Engineer: The target is a DUF1036 domain-containing protein from Mesorhizobium sp.: MKSLLAATVVIAAPAWADDTSAAVTKPIFGCTDLAIFRDGVRLLEENDVEALKKLIRGNKCHSFQIGEKTFLRYISEDALYACVRPVGEPDCFWTFPDLTVK

The starting binder is a nanobody, numbered sequentially: QVQLQESGGGLVQPGGSLRLSCAASGSVSSDDRWGWYRQAPGKQREPVAISLPGGRLKYAEPVKGRFTISRDNAQNKVYLQMNSLKPEDTAVYYCWLYIRKRNEYSWGQGTQVTVSS

Where do they meet?

Analyst: Around the target's Leu72 to Ile75 strand, its Ser76 to Leu80 loop with acidic Glu77 and Asp78, and Phe96 to Asp98. Structures and outcomes here are all computed predictions, not measurements. Each candidate is compared with the template, the best design so far.

Engineer: Take asparagine in place of Leu52 and Trp96, histidine in place of Lys58 and tryptophan in place of Ser106. Leu52 grazes the target's Glu77, Lys58 forms a salt bridge with it, Trp96 rests on its Asp78 and Ala79, and Ser106 has no steady partner. Which way does binding move?

Analyst: Predicted binding deteriorates, and no reliable pose emerges. Losing the charge or the large ring could be responsible.

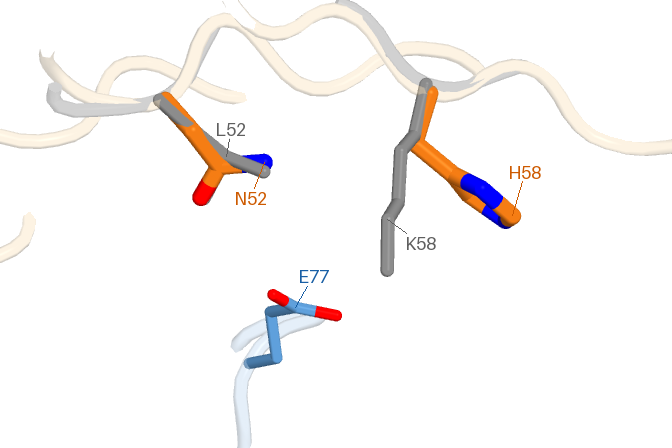
Histidine 58 and asparagine 52, overlaid on the template's pose near target Glu77, with old side chains gray, new ones orange and target residues blue. These views use one predicted model apiece and draw its polar contacts as dashes; the discussion ignores those that don't recur across predictions.

Engineer: Try isoleucine in place of Arg33, arginine in place of Ile50, methionine in place of Tyr98 and glutamine in place of Asn103. Arg33 hydrogen-bonds to the target's backbone at Ser76 and Glu77, and Asn103 at Leu72. Ile50 touches target Asp78, and Tyr98 target Ile75. Does it bind better?

Analyst: No, it is predicted to bind worse, with an uncertain placement. Isoleucine cannot make arginine's hydrogen bonds, though any of these mutations may contribute.

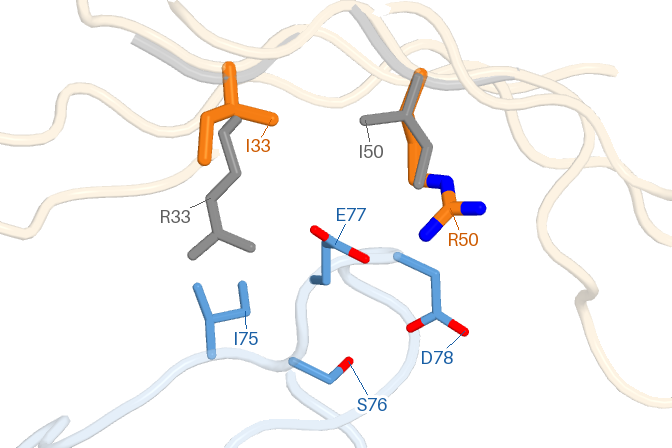
Arginine 50 and isoleucine 33, overlaid on the template's pose beside target Ile75 to Asp78.

Engineer: Does phenylalanine in place of Arg33 alone, at that same backbone contact, leave affinity intact?

Analyst: No, predicted affinity drops and the pose is unresolved. The ring has no hydrogen-bond donors, which probably leaves the target's loop unanchored.

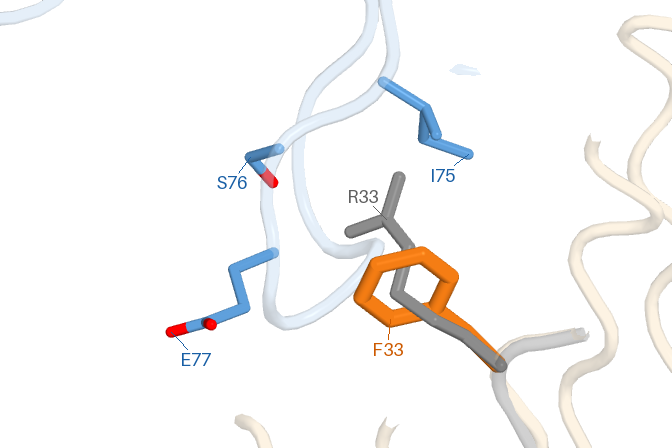
Phenylalanine 33, overlaid on the template's pose beside target Ile75, Ser76 and Glu77.

Engineer: What happens with threonine in place of Lys58, the salt-bridge partner of target Glu77?

Analyst: Modelled affinity falls, without a dependable pose. Short, neutral threonine presumably cannot complement this acidic loop.

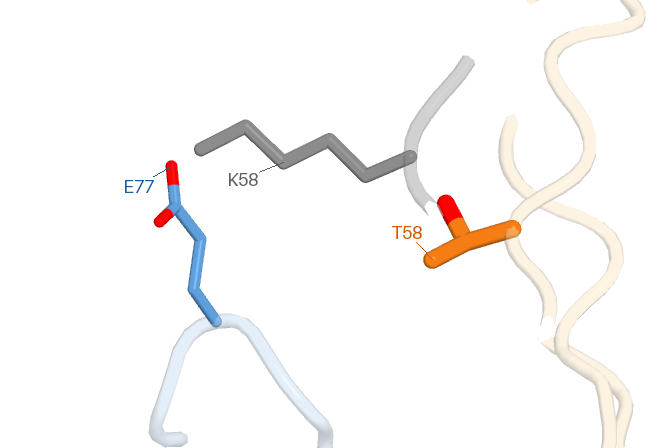
Threonine 58 and target Glu77.

Engineer: Consider lysine in place of Arg33, glycine in place of Asn103 and Ser106, and alanine in place of Tyr105. Besides the backbone bonds of Arg33 and Asn103, this involves Tyr105 lying against the target's Ile75, Ala79 and Pro97 and hydrogen-bonding to Ala79. Does that do anything?

Analyst: Yes, it weakens predicted binding, and the placement is unclear. Trimming side chains and adding glycines may loosen CDR3, but no single cause stands out.

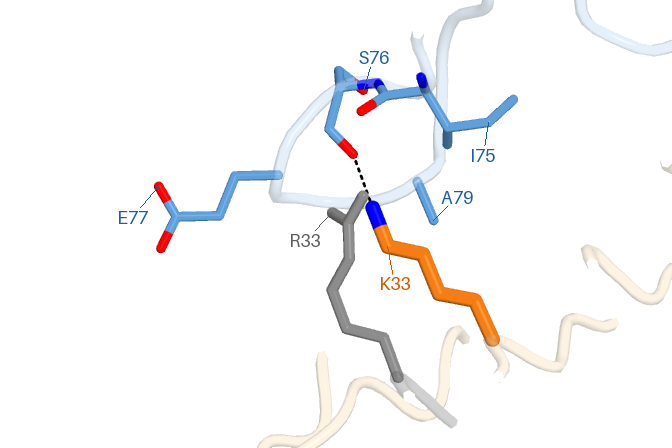
Lysine 33 with target Ile75, Ser76, Glu77 and Ala79.

Engineer: Weaker or stronger: tyrosine in place of Arg33, isoleucine in place of Lys58, arginine in place of Lys101 and histidine in place of Tyr105? Lys101 has no steady partner, while the others hold the target's Ile75 to Ala79 stretch.

Analyst: Weaker in the prediction, with no trustworthy pose. Both positive charges facing target Glu77 disappear, a plausible cause.

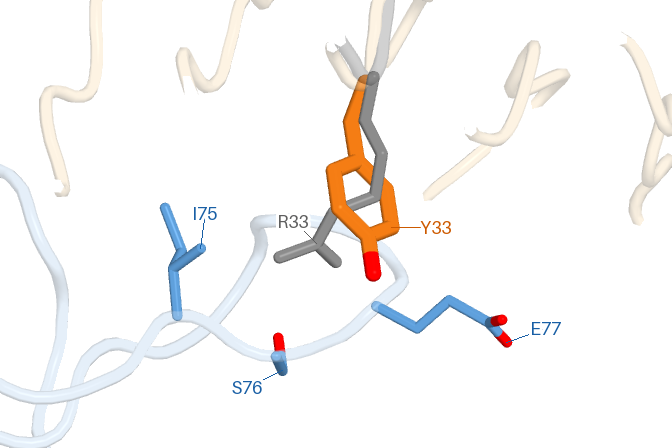
Tyrosine 33, overlaid on the template's pose near target Ile75, Ser76 and Glu77.

Engineer: Now methionine in place of Trp34, phenylalanine in place of Leu52, threonine in place of Leu57 and glutamine in place of Glu104. Only Leu52 touches the target, faintly, at Glu77. Which direction does binding take?

Analyst: Predicted binding improves, and this becomes the template. Phe52 lies against target Glu77, while the other new residues make no steady contact. The binder's Asn103 and Tyr105 now rest on target Leu72, though Tyr105 loses its bond to Ala79. The broader ring may help, as may shedding a negative charge near an acidic target, but their effects cannot be separated.

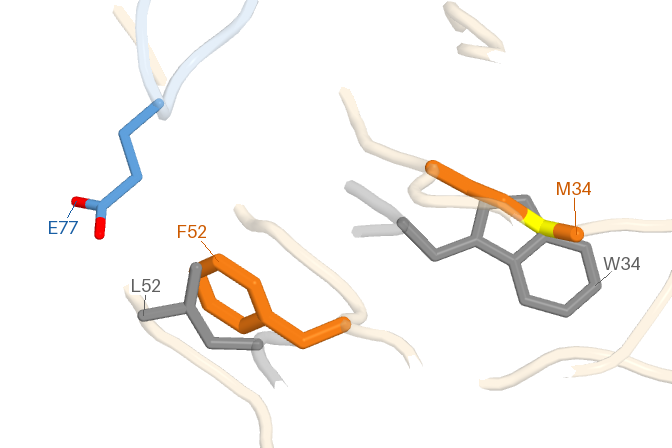
Phenylalanine 52 and methionine 34, with target Glu77.

Engineer: On that template, put tyrosine in place of Arg33, leucine in place of Thr57, glutamate in place of Gln104 and phenylalanine in place of Tyr105. Positions 57 and 104 lack steady partners. Arg33 keeps its backbone bonds, and Tyr105 touches the target's Leu72, Ile75 and Pro97, hydrogen-bonding to the last. Is binding better?

Analyst: No, it is expected to be far worse, and the pose is uncertain. Removing hydrogen-bonding groups at 33 and 105 may explain it.

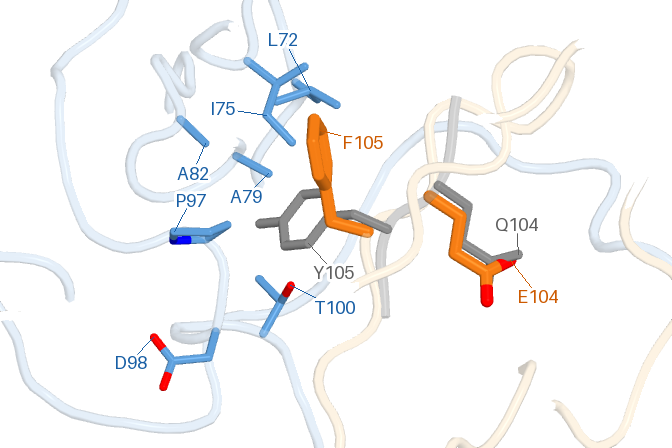
Phenylalanine 105 and glutamate 104, overlaid on the template's pose near target Leu72, Ile75 and Pro97.

Engineer: Does affinity survive glutamine in place of Tyr105 alone, at that spot between target Leu72, Ile75 and Pro97?

Analyst: Predicted affinity actually increases greatly, giving a new template. Gln105 keeps the Leu72 contact and the bond to Pro97's backbone, but leaves Ile75. The binder shifts: Arg33 bonds to the target's backbone at Ile75 instead of Glu77, and framework Tyr37 bonds to target Ala79. A slimmer, neutral side chain that still donates a hydrogen bond seemingly allows a better fit.

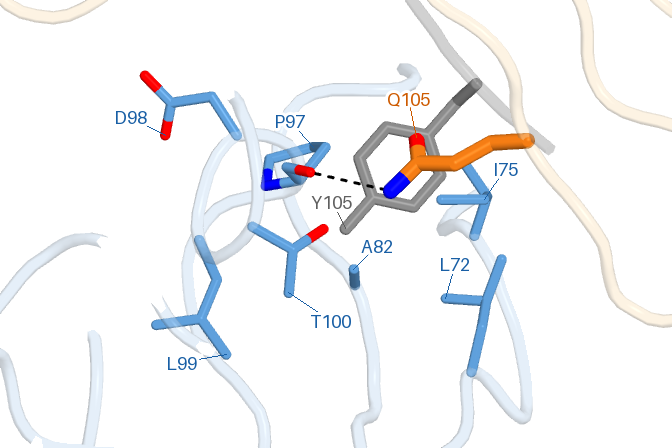
Glutamine 105 with target Leu72, Ile75, Pro97 and Asp98.

Engineer: What happens with just tyrosine in place of Arg33, which now bonds to the backbone of target Ile75 and Ser76?

Analyst: Computed affinity falls sharply. Tyr33 finds no steady contact, so a hydroxyl on a rigid ring apparently cannot replace arginine's flexible reach and multiple donors.

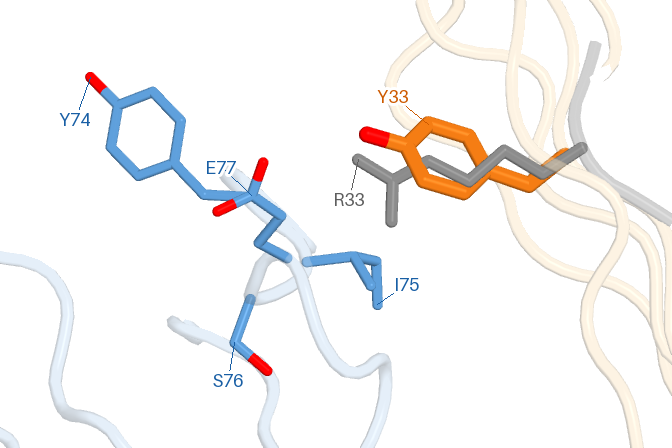
Tyrosine 33 with target Tyr74 to Glu77.

Engineer: Does phenylalanine in place of Tyr98, which lies on target Leu72 and Ile75, do anything?

Analyst: Not really, it is predicted to be neutral, so the template stays. Phe98 keeps both contacts, suggesting that the ring serves this hydrophobic patch and the hydroxyl is dispensable.

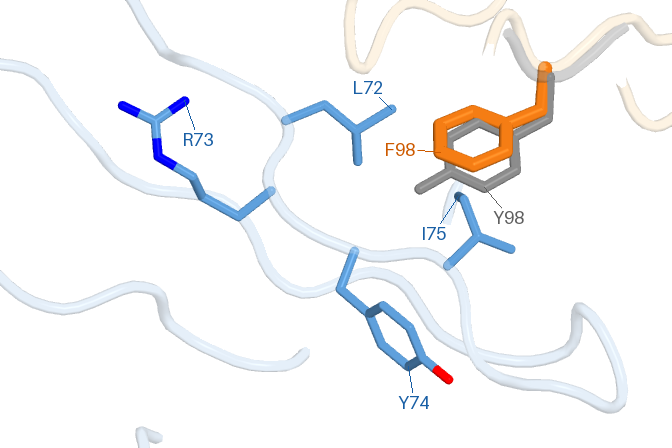
Phenylalanine 98 with target Leu72 to Ile75.

Engineer: Take leucine in place of Phe52, threonine in place of Lys58, alanine in place of Tyr98 and tyrosine in place of Arg102. In order, the old residues touch the target's Glu77, Asp78, the Leu72 and Ile75 patch, and, faintly, Asp18 and Thr20. Weaker or stronger?

Analyst: Much weaker, as modelled. Leu52 and Thr58 merely brush the target, Ala98 keeps only Ile75, and Tyr102 has no steady partner. The pose shifts and Arg33 loses its bond to target Ile75. The smaller side chains probably leave the interface underfilled.

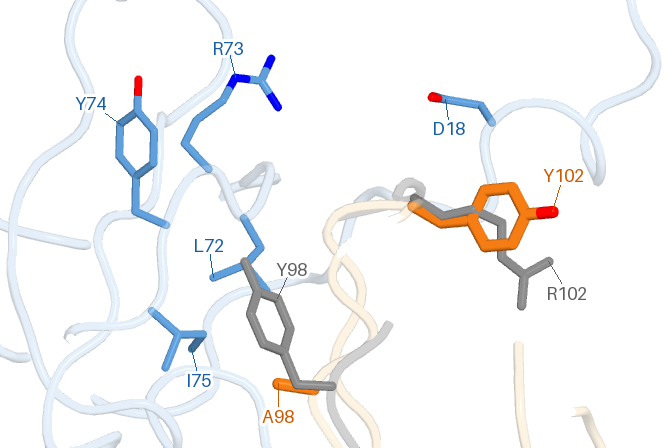
Alanine 98 and tyrosine 102 with target Asp18 and Leu72 to Ile75.

Engineer: Try tyrosine in place of Phe52, lysine in place of Arg56 and Gln104, and aspartate in place of Gln105. Phe52 rests on target Glu77 and Arg56 forms a salt bridge with it. Gln104 touches target Thr20, and Gln105 target Leu72 and Pro97. Which way does binding go?

Analyst: Predicted binding deteriorates badly, with no settled pose. Aspartate is one suspect, since it cannot donate a hydrogen bond and brings negative charge near target Asp98.

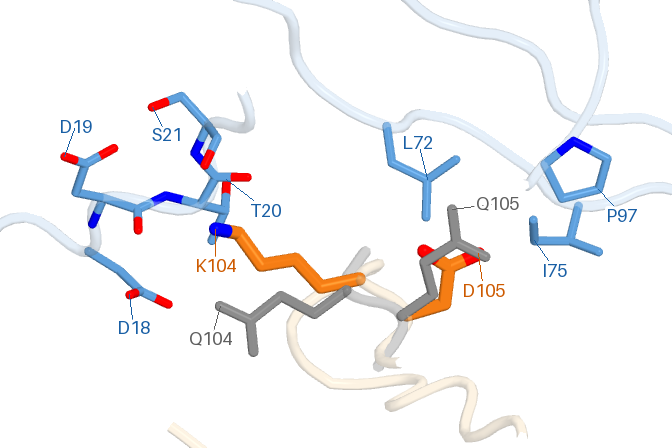
Aspartate 105 and lysine 104, overlaid on the template's pose near target Thr20, Leu72 and Pro97.

Engineer: Is binding better with tyrosine in place of Arg33, leucine in place of Phe52, glutamate in place of Gln104 and phenylalanine in place of Gln105? The old residues meet the target's Ile75 and Ser76, Glu77, Thr20, and Leu72 and Pro97, respectively.

Analyst: No, the prediction is far worse and the placement unreliable. Tyr33 is already costly alone, so this says little about the rest.

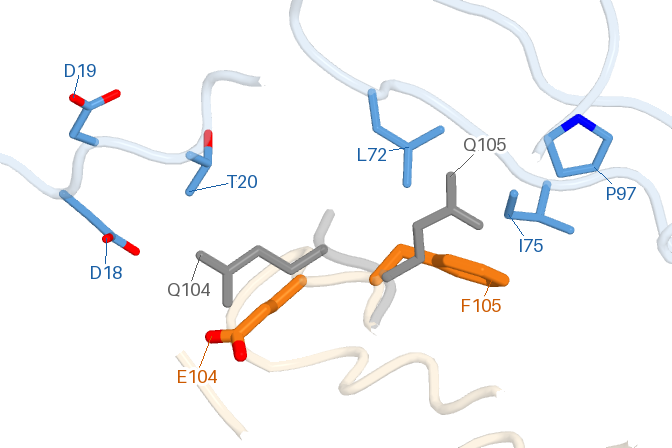
Phenylalanine 105 and glutamate 104, overlaid on the template's pose near target Asp18 to Thr20, Leu72 and Pro97.

Engineer: Pair those mutations at 33 and 52 with valine in place of Tyr98, on target Leu72 and Ile75, and lysine in place of Asn103, on target Arg73. Is affinity intact?

Analyst: No, expected affinity drops steeply. Tyr33 touches the target's Ile75 and Ala79 without hydrogen bonding, Val98 loses Leu72, and Leu52 and Lys103 make only glancing contacts. Nonpolar contact apparently does not make up for the lost backbone bonds.

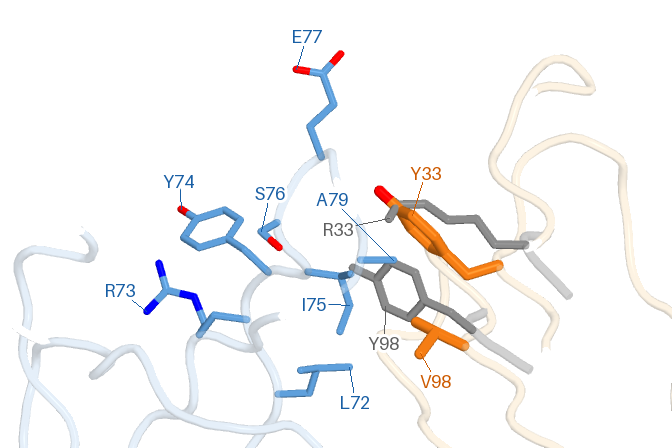
Tyrosine 33 and valine 98 with target Leu72 to Glu77 and Ala79.

Engineer: What about histidine in place of Arg33, at the backbone of target Ile75 and Ser76?

Analyst: Predicted affinity falls a long way. His33 has no steady contact, and Phe52 comes off target Glu77. Histidine is probably too short, and is mostly uncharged.

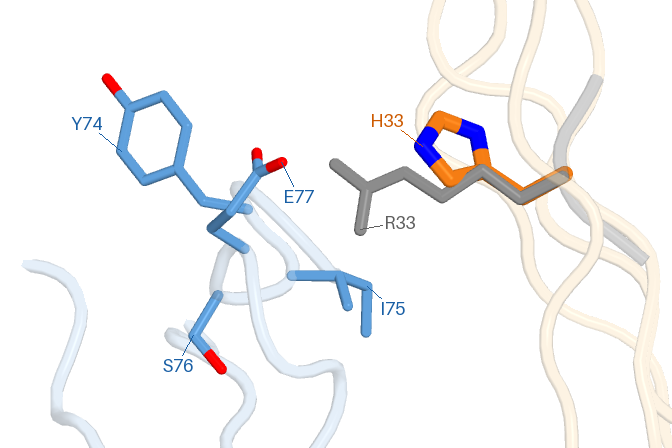
Histidine 33 with target Tyr74 to Glu77.

Engineer: Does lysine in place of Arg33, at the same backbone site, change anything?

Analyst: Yes, it greatly weakens predicted binding. Lys33 only skims target Ile75 and Ser76. Charge alone seems insufficient without arginine's guanidinium group to span neighbouring carbonyls.

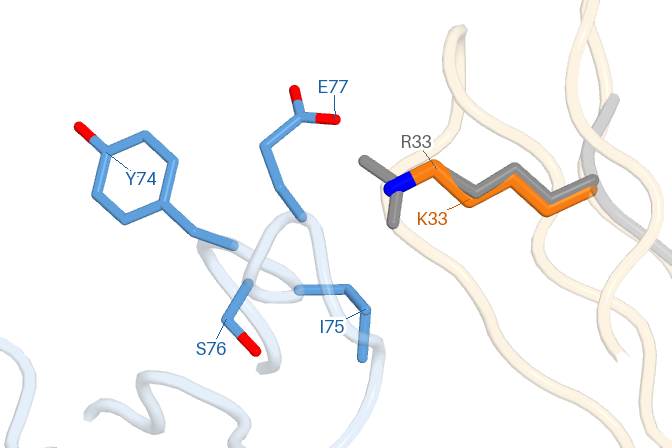
Lysine 33 with target Tyr74 to Glu77.

Engineer: Which candidate is best overall?

Analyst: The one carrying Met34, Phe52, Thr57, Gln104 and Gln105, with a confident modelled interface and far better predicted binding than the start: QVQLQESGGGLVQPGGSLRLSCAASGSVSSDDRMGWYRQAPGKQREPVAISFPGGRTKYAEPVKGRFTISRDNAQNKVYLQMNSLKPEDTAVYYCWLYIRKRNQQSWGQGTQVTVSS

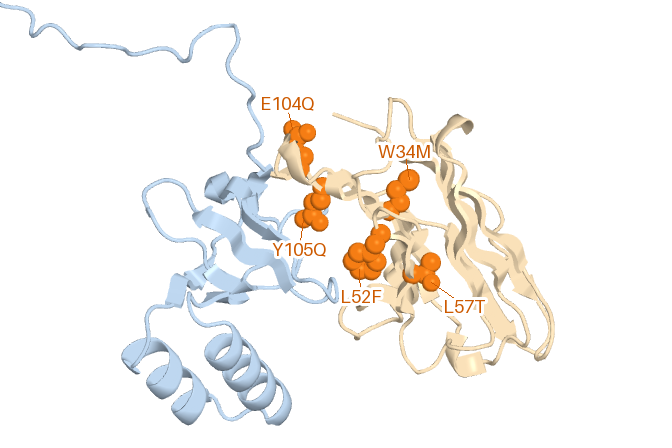
The final complex, with the target pale blue, the binder pale orange and side chains that differ from the start as orange spheres.

Engineer: So what does this target want from a binder?

Analyst: The predictions favor arginine at 33 for the target's Ile75 and Ser76 backbone, and glutamine at 105 for its Pro97 backbone. They accept either tyrosine or phenylalanine at 98, over target Leu72 and Ile75. The target's acidic loop is met by Arg56, Lys58 and Phe52, though that ring's contribution is never isolated. Framework Tyr37, Gln44, Arg45 and Trp107 hold the target's Ala79 and Phe96 to Asp98.

The predictions argue against replacing Arg33, even with lysine, and against threonine at 58. Less certainly, since these appear only in combinations, they disfavor small residues at 98 and acidic ones at 104 or 105.